# Substitutions in a minibinder against a Ralstonia biotin/lipoyl-containing protein

The target is a biotin/lipoyl-containing protein from Ralstonia solanacearum.

Target sequence: MALQQPFYLLERSWVRTNKRSSEQSNQVQMAETGNLAHLPAPMQGTVISVPVRVGQVVAKGETVAVIEAMKMECSVPAECSGTVRAIHVNAGNTVRSGQLVAEIDVG

Starting binder sequence: SDFAEIVERFLEILEREEGISPYDAMWLFFKLVSENADRLSEEDMKKLFEKVIKYIKRNGGISEAKIAYYERIFIRLIRRIIEENS

Predicted structure:
Amino acid sequence: MALQQPFYLLERSWVRTNKRSSEQSNQVQMAETGNLAHLPAPMQGTVISVPVRVGQVVAKGETVAVIEAMKMECSVPAECSGTVRAIHVNAGNTVRSGQLVAEIDVG
Amino acid sequence: SDFAEIVERFLEILEREEGISPYDAMWLFFKLVSENADRLSEEDMKKLFEKVIKYIKRNGGISEAKIAYYERIFIRLIRRIIEENS
Repeated sequence: MALQQPFYLLERSWVRTNKRSSEQSNQVQMAETGNLAHLPAPMQGTVISVPVRVGQVVAKGETVAVIEAMKMECSVPAECSGTVRAIHVNAGNTVRSGQLVAEIDVG
Repeated sequence: SDFAEIVERFLEILEREEGISPYDAMWLFFKLVSENADRLSEEDMKKLFEKVIKYIKRNGGISEAKIAYYERIFIRLIRRIIEENS
């Protein structure tokens, strides 16, 4: 069996250049490490839905987006309670691990 | 043989001085397990998961809530794999 594609991509070009066709989008922004307002995608996948709107008050643990990864629907839960300030993805978009999905003003 | 080498390479990536982001490390782990489920025991999957979580904790920048989330996703993945093999 050939070696796993993700390892080769990460070890050679993916990690180094971070340049794939989908990653060449002008709008891809990565979540800032340690910024509690930034809600990152937990893994690579395809966005299925975004069941919140800008201005919506969300509770910690409330689903902000759902992505399909590993043949499973994986929720992206709010990490803090607050108000959705911005949404950076739409259904049908692909996302990479760590990509900024939404911004939530804590409170 | 080939699989043991794949696992060894994954562990080497986690130990590199350059490092990879915690998000990329977790993604590689999930890809490794999901694509090689027929070659890994549940015990091996758990051992590998613990190594990735340790790496993430060492490198920082990932909240306890996110770690708990990955633990839940891992449990769901294991259950799906077991049900598919039963």

All structures and outcomes described here are computational predictions, not laboratory measurements.

## p.Arg39Glu and p.Arg80Asp

Binder Arg39 lies in a loop with no lasting target contact, while Arg80 in helix 4 rests against target Lys71 and Met72. With both made acidic, the variant ranks far lower, and the starting design remains the current lead. No reliable binding arrangement emerges. Aspartate may be too short to replace arginine against Met72, but the two charge reversals cannot be judged separately.

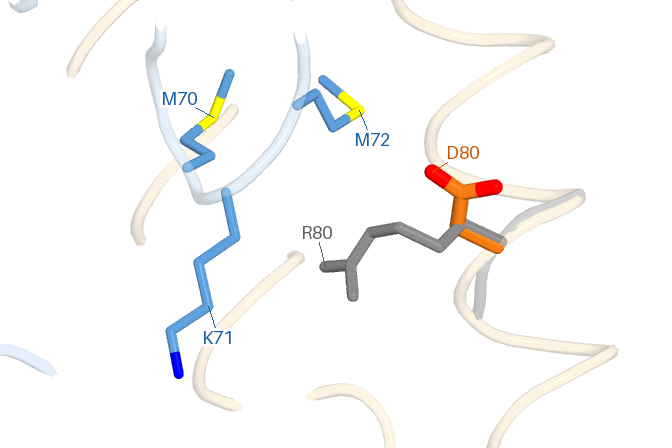
p.Arg80Asp near target Met70, Lys71 and Met72, with the old side chain gray, the new one orange and target residues blue. Each close-up shows one of several predicted models, with close polar atoms joined by dashes; a bond that most other predictions lack is treated as absent in the text.

## p.Phe30Asn and p.Tyr69Phe

Binder Phe30 in helix 2 touches target Met70. Tyr69, in binder helix 4, contacts target Pro42, Met43, Ser75 and Pro77 and hydrogen bonds to the Ser75 backbone. This pair ranks far lower, and the binder cannot be placed with confidence. Losing hydrophobic cover over Met70, losing the tyrosine hydroxyl, or both could be responsible.

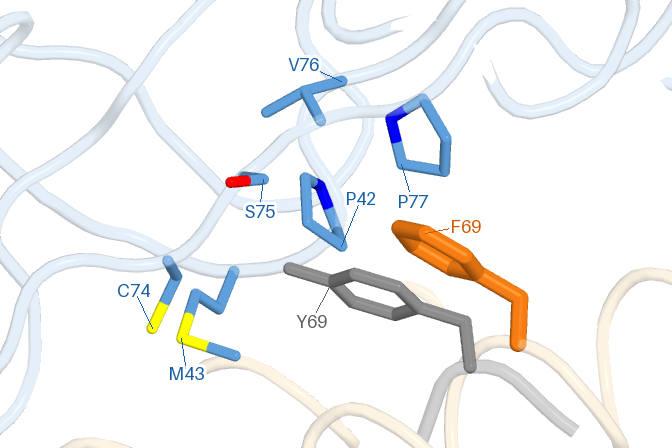
p.Tyr69Phe beside target Pro42, Met43, Ser75 and Pro77.

## p.Ser34Thr

Ser34 in binder helix 2 sits against target Met70. Threonine leaves the ranking about level and is not kept. It only grazes Met70, while the binder repositions and its Leu32 meets target Leu10, so the small changes may cancel.

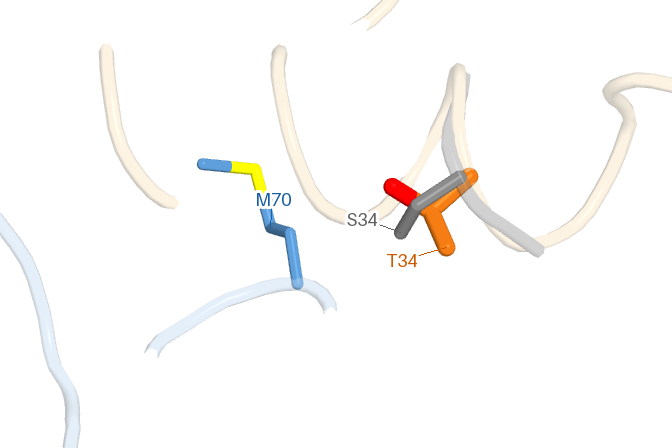
p.Ser34Thr near target Met70, with the old binder overlaid on the new pose.

## p.Arg9Glu and p.Tyr23Phe

Binder Arg9 in helix 1 has no consistent partner. Tyr23 in binder helix 2 lies against target Pro40, Ser97 and Gly98, with a hydrogen bond from its backbone to Ser97. The variant ranks higher and becomes the current lead.

In an adjusted pose, Glu9 contacts target Leu10, Ser13 and Val15 and hydrogen bonds to Ser13, and binder Lys31 reaches target Asn18. Phe23 preserves the tyrosine's contacts, suggesting that the hydroxyl is dispensable, though either substitution could supply the gain.

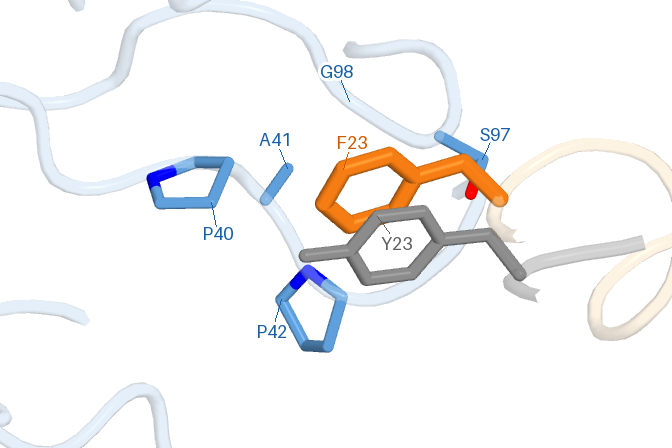
p.Tyr23Phe beside target Pro40, Ser97 and Gly98.

## p.Phe23Asn and p.Lys31Arg

In binder helix 2, Phe23 covers target Pro40, Ser97 and Gly98, and Lys31 touches target Trp14 and Asn18. Replacing both ranks far lower than the current lead. The binder moves, and Asn23 merely brushes target Pro42 and Ser97, whereas Arg31 keeps Trp14 and hydrogen bonds to Asn18. The missing ring is the likelier cause, since a small amide cannot cover the same proline and glycine surface.

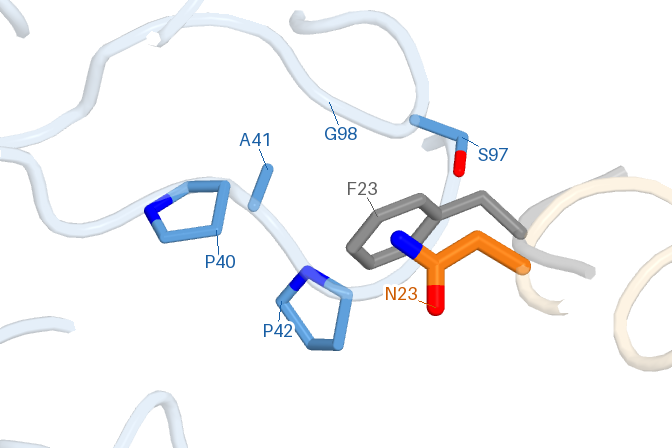
p.Phe23Asn with target Pro40, Pro42, Ser97 and Gly98.

## p.Phe23Tyr and p.Tyr69Gln

Binder Phe23, over target Pro40, Ser97 and Gly98, reverts to tyrosine, while glutamine replaces Tyr69 against target Pro42, Met43, Ser75 and Pro77. The result ranks lower. Tyr23 makes the same contacts as phenylalanine. Gln69 retains Pro42 and the Ser75 backbone bond but loses Met43 and Pro77, and binder Leu77 and Arg80 lose target Met70 and Lys71, respectively. Looser seating of helix 4 may contribute, though the restored hydroxyl cannot be excluded.

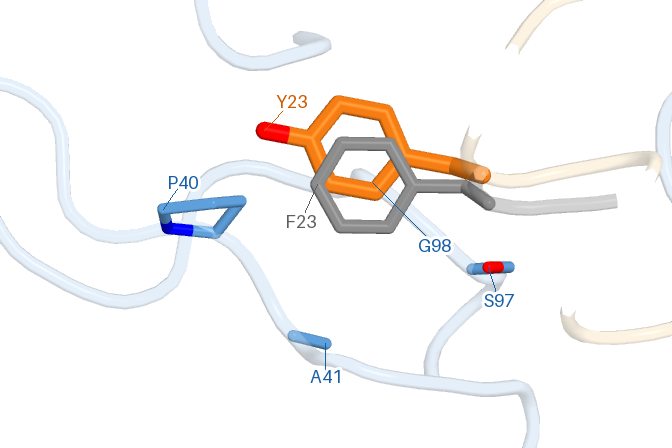
p.Phe23Tyr beside target Pro40, Ala41, Ser97 and Gly98.

## p.Glu9Met and p.Glu84Pro

Binder Glu9 contacts target Leu10, Ser13 and Val15, while Glu84, late in helix 4, only skims target Lys71. Together the substitutions rank lower. Met9 lies against target Tyr8 instead, without the Ser13 hydrogen bond, and Pro84 has no regular partner. That lost bond or proline's disruption of the helix could outweigh a new salt bridge between binder Glu17 and target Arg12.

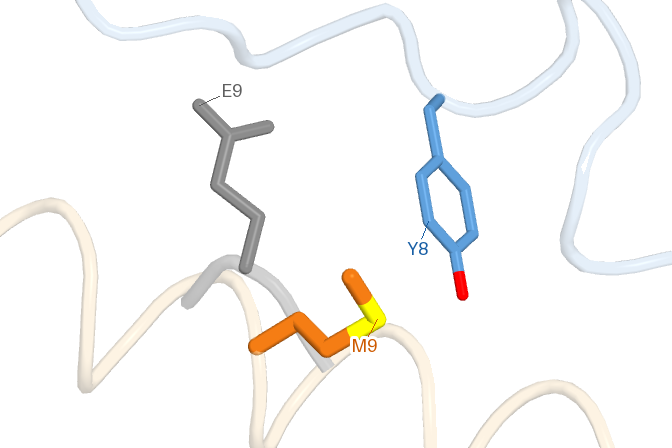
p.Glu9Met near target Tyr8, with the old binder overlaid on the new pose.

## p.Trp27Gln

Trp27 in binder helix 2 leans on target Met43 and Gln44. Glutamine ranks higher and is carried forward. Gln27 touches target Gln44 and Ser97 and hydrogen bonds to the Gln44 backbone, while binder Lys31 loses target Asn18. This single substitution suggests that a flexible amide able to pair with exposed backbone suits the site better than a bulky ring.

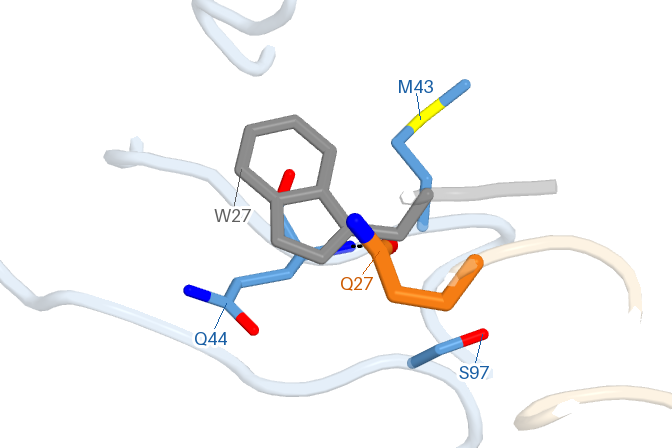
p.Trp27Gln with target Met43, Gln44 and Ser97.

## p.Lys31Glu and p.Tyr69Asn

Binder Lys31 now only grazes target Thr17. Binder Tyr69 contacts target Pro42, Met43 and Pro77 and bonds to the Ser75 backbone. The pair ranks higher, and both substitutions join the current lead.

Glu31 has no persistent contact, while Asn69 keeps Pro77 and the Ser75 bond. The binder resettles, bringing its Pro22 against target Thr33 and its Phe23 against target Ala31 and Thr33. Binder Arg80 is no longer close to the like-charged target Lys71, although binder Tyr70 loses its bond to the target Pro42 backbone. A compact hydrogen bonding residue at 69 may permit this seating, but the charge reversal at 31 could also matter.

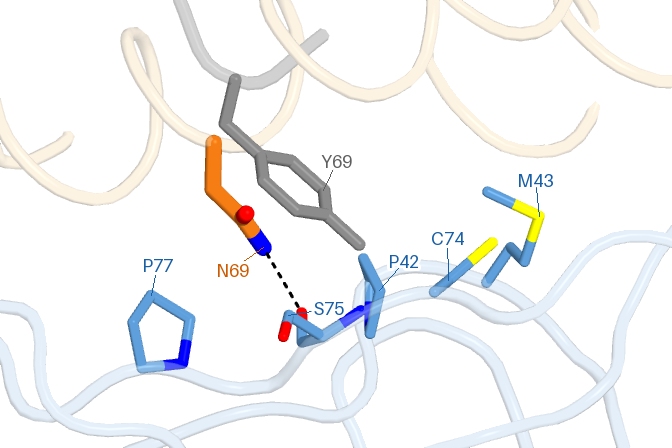
p.Tyr69Asn among target Pro42, Met43, Ser75 and Pro77.

## p.Ala65Val

Ala65 in binder helix 4 touches target Glu79. With valine there, the design ranks lower. Val65 additionally reaches target Lys60 and Pro77, but binder Pro22 and Phe23 come away from the target's Ala31 and Thr33 patch. The branched side chain probably nudges the binder out of position, so extra local contact carries a cost elsewhere.

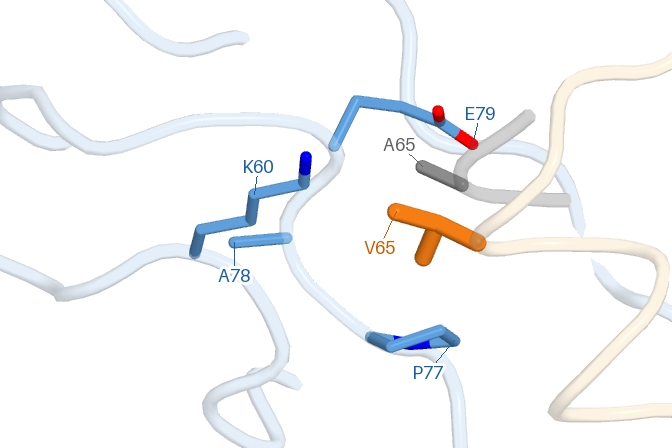
p.Ala65Val near target Lys60, Pro77 and Glu79.

## p.Glu64Asp and p.Lys66Asn

In binder helix 4, Glu64 has no regular partner. Lys66 touches target Thr33 and Pro40, bonds to the backbone of target Asn35 and His38, and forms a salt bridge with target Glu79. This variant ranks far lower. Asp64 stays unengaged, and Asn66 reaches only Glu79, with a hydrogen bond. Losing lysine's length and positive charge is the likely problem.

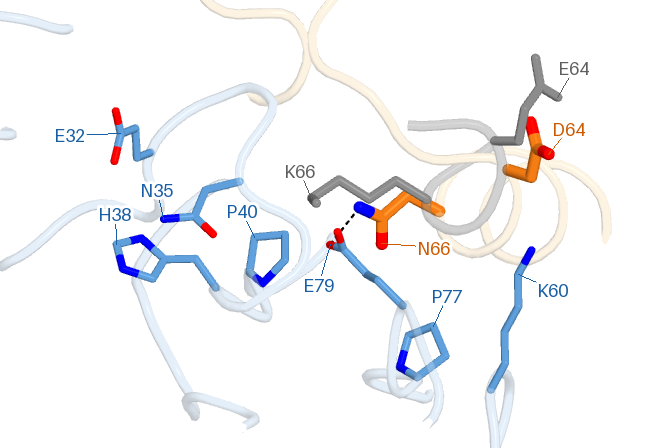
p.Lys66Asn and p.Glu64Asp with target Asn35, His38, Pro40 and Glu79.

## p.Gly61Glu and p.Arg76Gln

Binder loop residue Gly61 pairs backbone to backbone with target Gly34, and Arg76 in helix 4 bonds to the target Glu73 backbone. The ranking is essentially unchanged, so the current lead stands. Both bonds survive a change in pose, and the Glu61 backbone bonds to target Thr33 as binder Gly60 stops doing so. These interactions apparently tolerate different side chains.

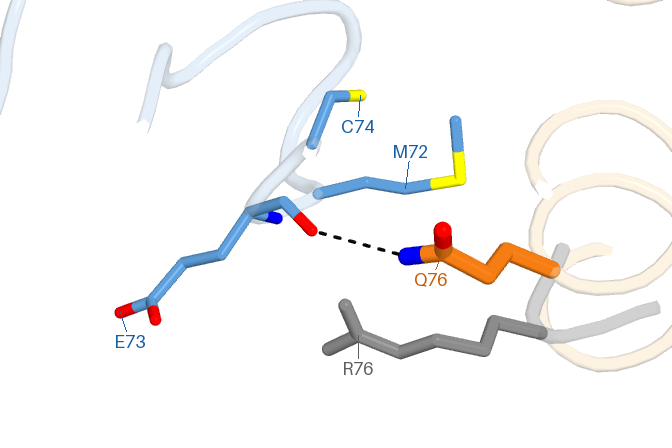
p.Arg76Gln beside target Met72, Glu73 and Cys74.

## p.Glu17Asn

Glu17 sits in a binder loop without a stable target partner. Asparagine ranks about the same and is not adopted. It is equally unengaged, which probably explains the tie, although binder Tyr70 regains its bond to the target Pro42 backbone.

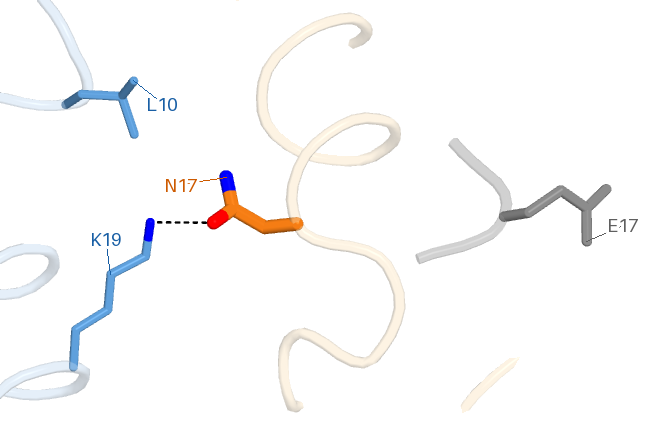
p.Glu17Asn with target Leu10 and Lys19, the old binder overlaid on the new pose.

## p.Ser34Asp and p.Glu64Asp

Binder Ser34 touches target Met70, while binder Glu64 makes no lasting contact. The variant ranks level with the current lead, which stays. Asp34 still meets Met70, and Asp64 remains free. Tolerance of Asp64 here supports attributing the earlier drop to p.Lys66Asn.

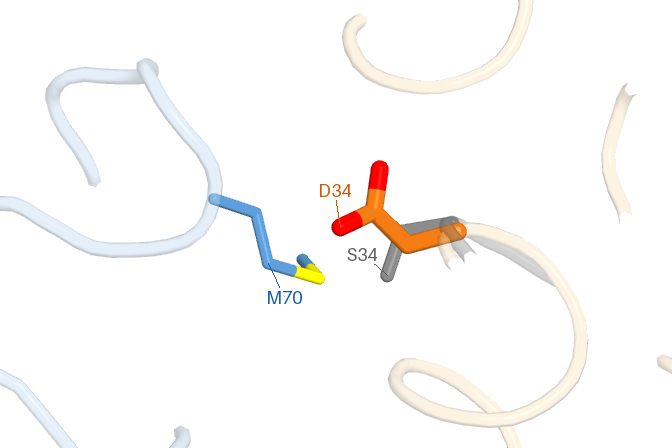
p.Ser34Asp beside target Met70.

## p.Leu32Val and p.Ser34Asp

Leu32 in binder helix 2 has no consistent contact, and nearby Ser34 rests on target Met70. This combination ranks lower. Val32 reaches target Leu9 and Asp34 keeps Met70, but binder Gly60, Ser63 and Lys66 all lose interactions with target Thr33. Loosening at that target loop may account for the decline.

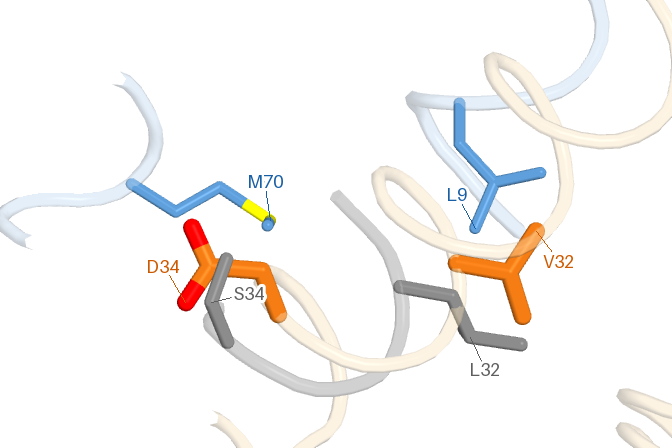
p.Ser34Asp and p.Leu32Val with target Leu9 and Met70.

## p.Leu32Val

Binder Leu32, unengaged in the current lead, now changes alone. The ranking hardly moves, and valine is not retained. Val32 again touches target Leu9, but the Thr33 interactions survive. The preceding decline therefore seems to need both substitutions, for reasons their own contacts do not reveal.

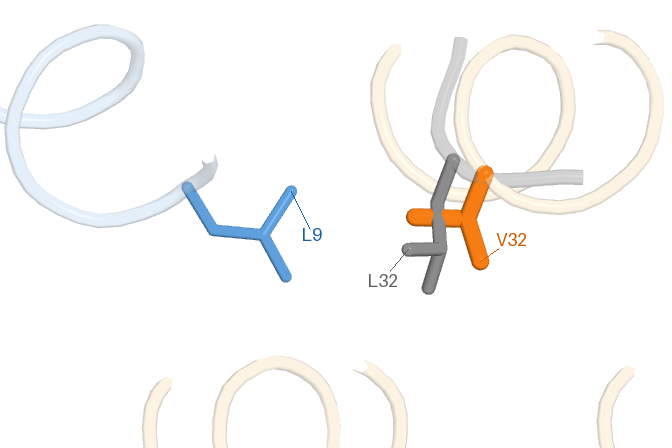
p.Leu32Val near target Leu9.

## p.Gln27Asp

Binder Gln27 lies against target Gln44 and Ser97 and bonds to the Gln44 backbone. Aspartate ranks lower. It keeps a backbone bond and the Ser97 contact but no longer nestles against Gln44. Binder Phe23 also loses its packing against Ser97, and binder Gly60 its bond to target Thr33. A hydrogen bond alone seems insufficient, with glutamine's length or neutrality probably helping.

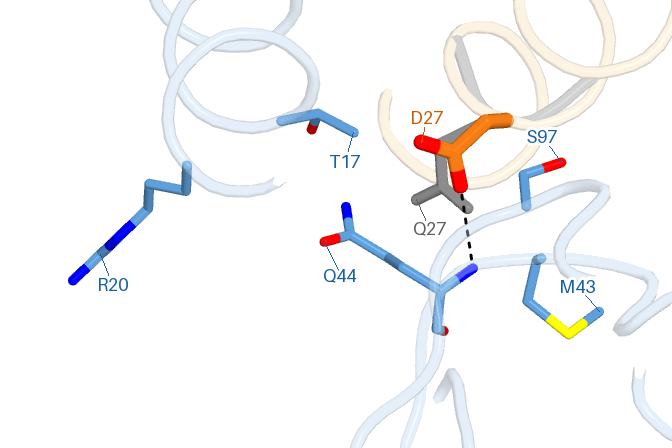
p.Gln27Asp with target Met43, Gln44 and Ser97.

## p.Phe23Asp and p.Lys66Asp

Binder Phe23 spans target Ala31, Thr33, Pro40, Ser97 and Gly98, while binder Lys66 links the target's Asn35 and His38 backbone with Glu79. The double aspartate variant ranks far lower, and no dependable complex is predicted. Removing the ring and placing a negative charge near Glu79 are both plausible causes.

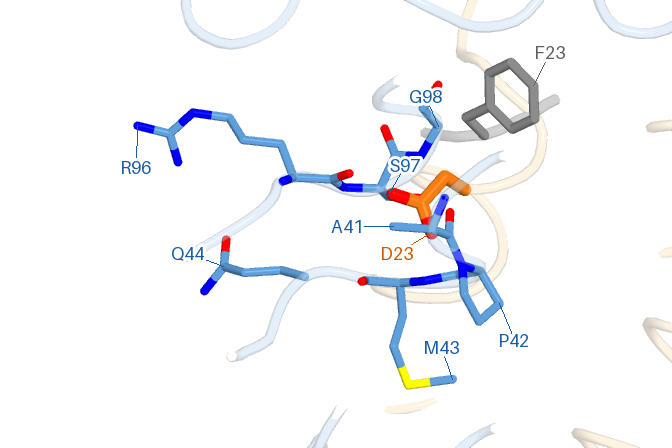
p.Phe23Asp near target Pro42, Ser97 and Gly98, with the variant overlaid on the earlier design's pose.

## The overall lead and what this target wants

The best design carries p.Arg9Glu, p.Tyr23Phe, p.Trp27Gln, p.Lys31Glu and p.Tyr69Asn. It ranks far higher than the start, with a confidently predicted interface.

Final binder sequence: SDFAEIVEEFLEILEREEGISPFDAMQLFFELVSENADRLSEEDMKKLFEKVIKYIKRNGGISEAKIANYERIFIRLIRRIIEENS

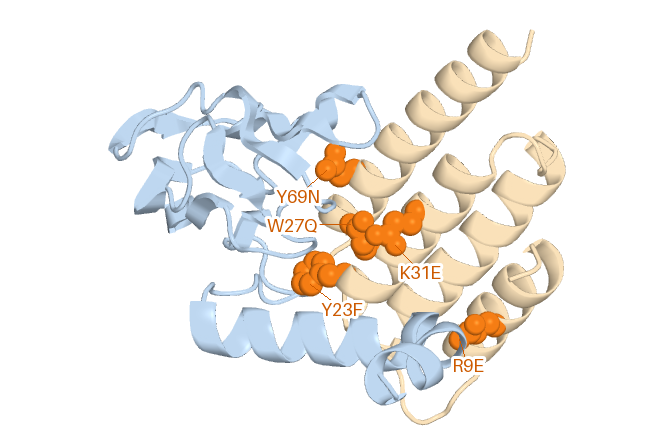
The final complex, with the target pale blue, the binder pale orange and side chains that differ from the start as orange spheres.

The predictions favor a binder that hydrogen bonds to exposed target backbone while covering nearby prolines and methionines. On binder helix 2, that means phenylalanine at 23 over target Pro40 and Gly98, and glutamine at 27 against target Gln44. On helix 4, it means small alanine at 65, long, positive lysine at 66 beside target Glu79, and a hydrogen bonding side chain at 69 for target Ser75, with asparagine favored alongside Glu31.

Binder Phe30, Tyr70, Ile73, Leu77 and Arg80 cover target Pro42, Met43, Met70 and Met72, although none is tested alone. The binder loop from 60 to 63 holds target Thr33 and Gly34 largely through backbone bonds. Binder positions 17, 61, 64 and 76 tolerate the replacements seen in the level-ranking variants, and Glu9 and Glu31 lie outside the final interface.

The predictions disfavor aspartate at 27, extra bulk at 65, and variants that put small polar residues at 23, 30, 66 or 80. They also argue for checking combinations, because substitutions that look harmless separately can together loosen the modelled hold on target Thr33.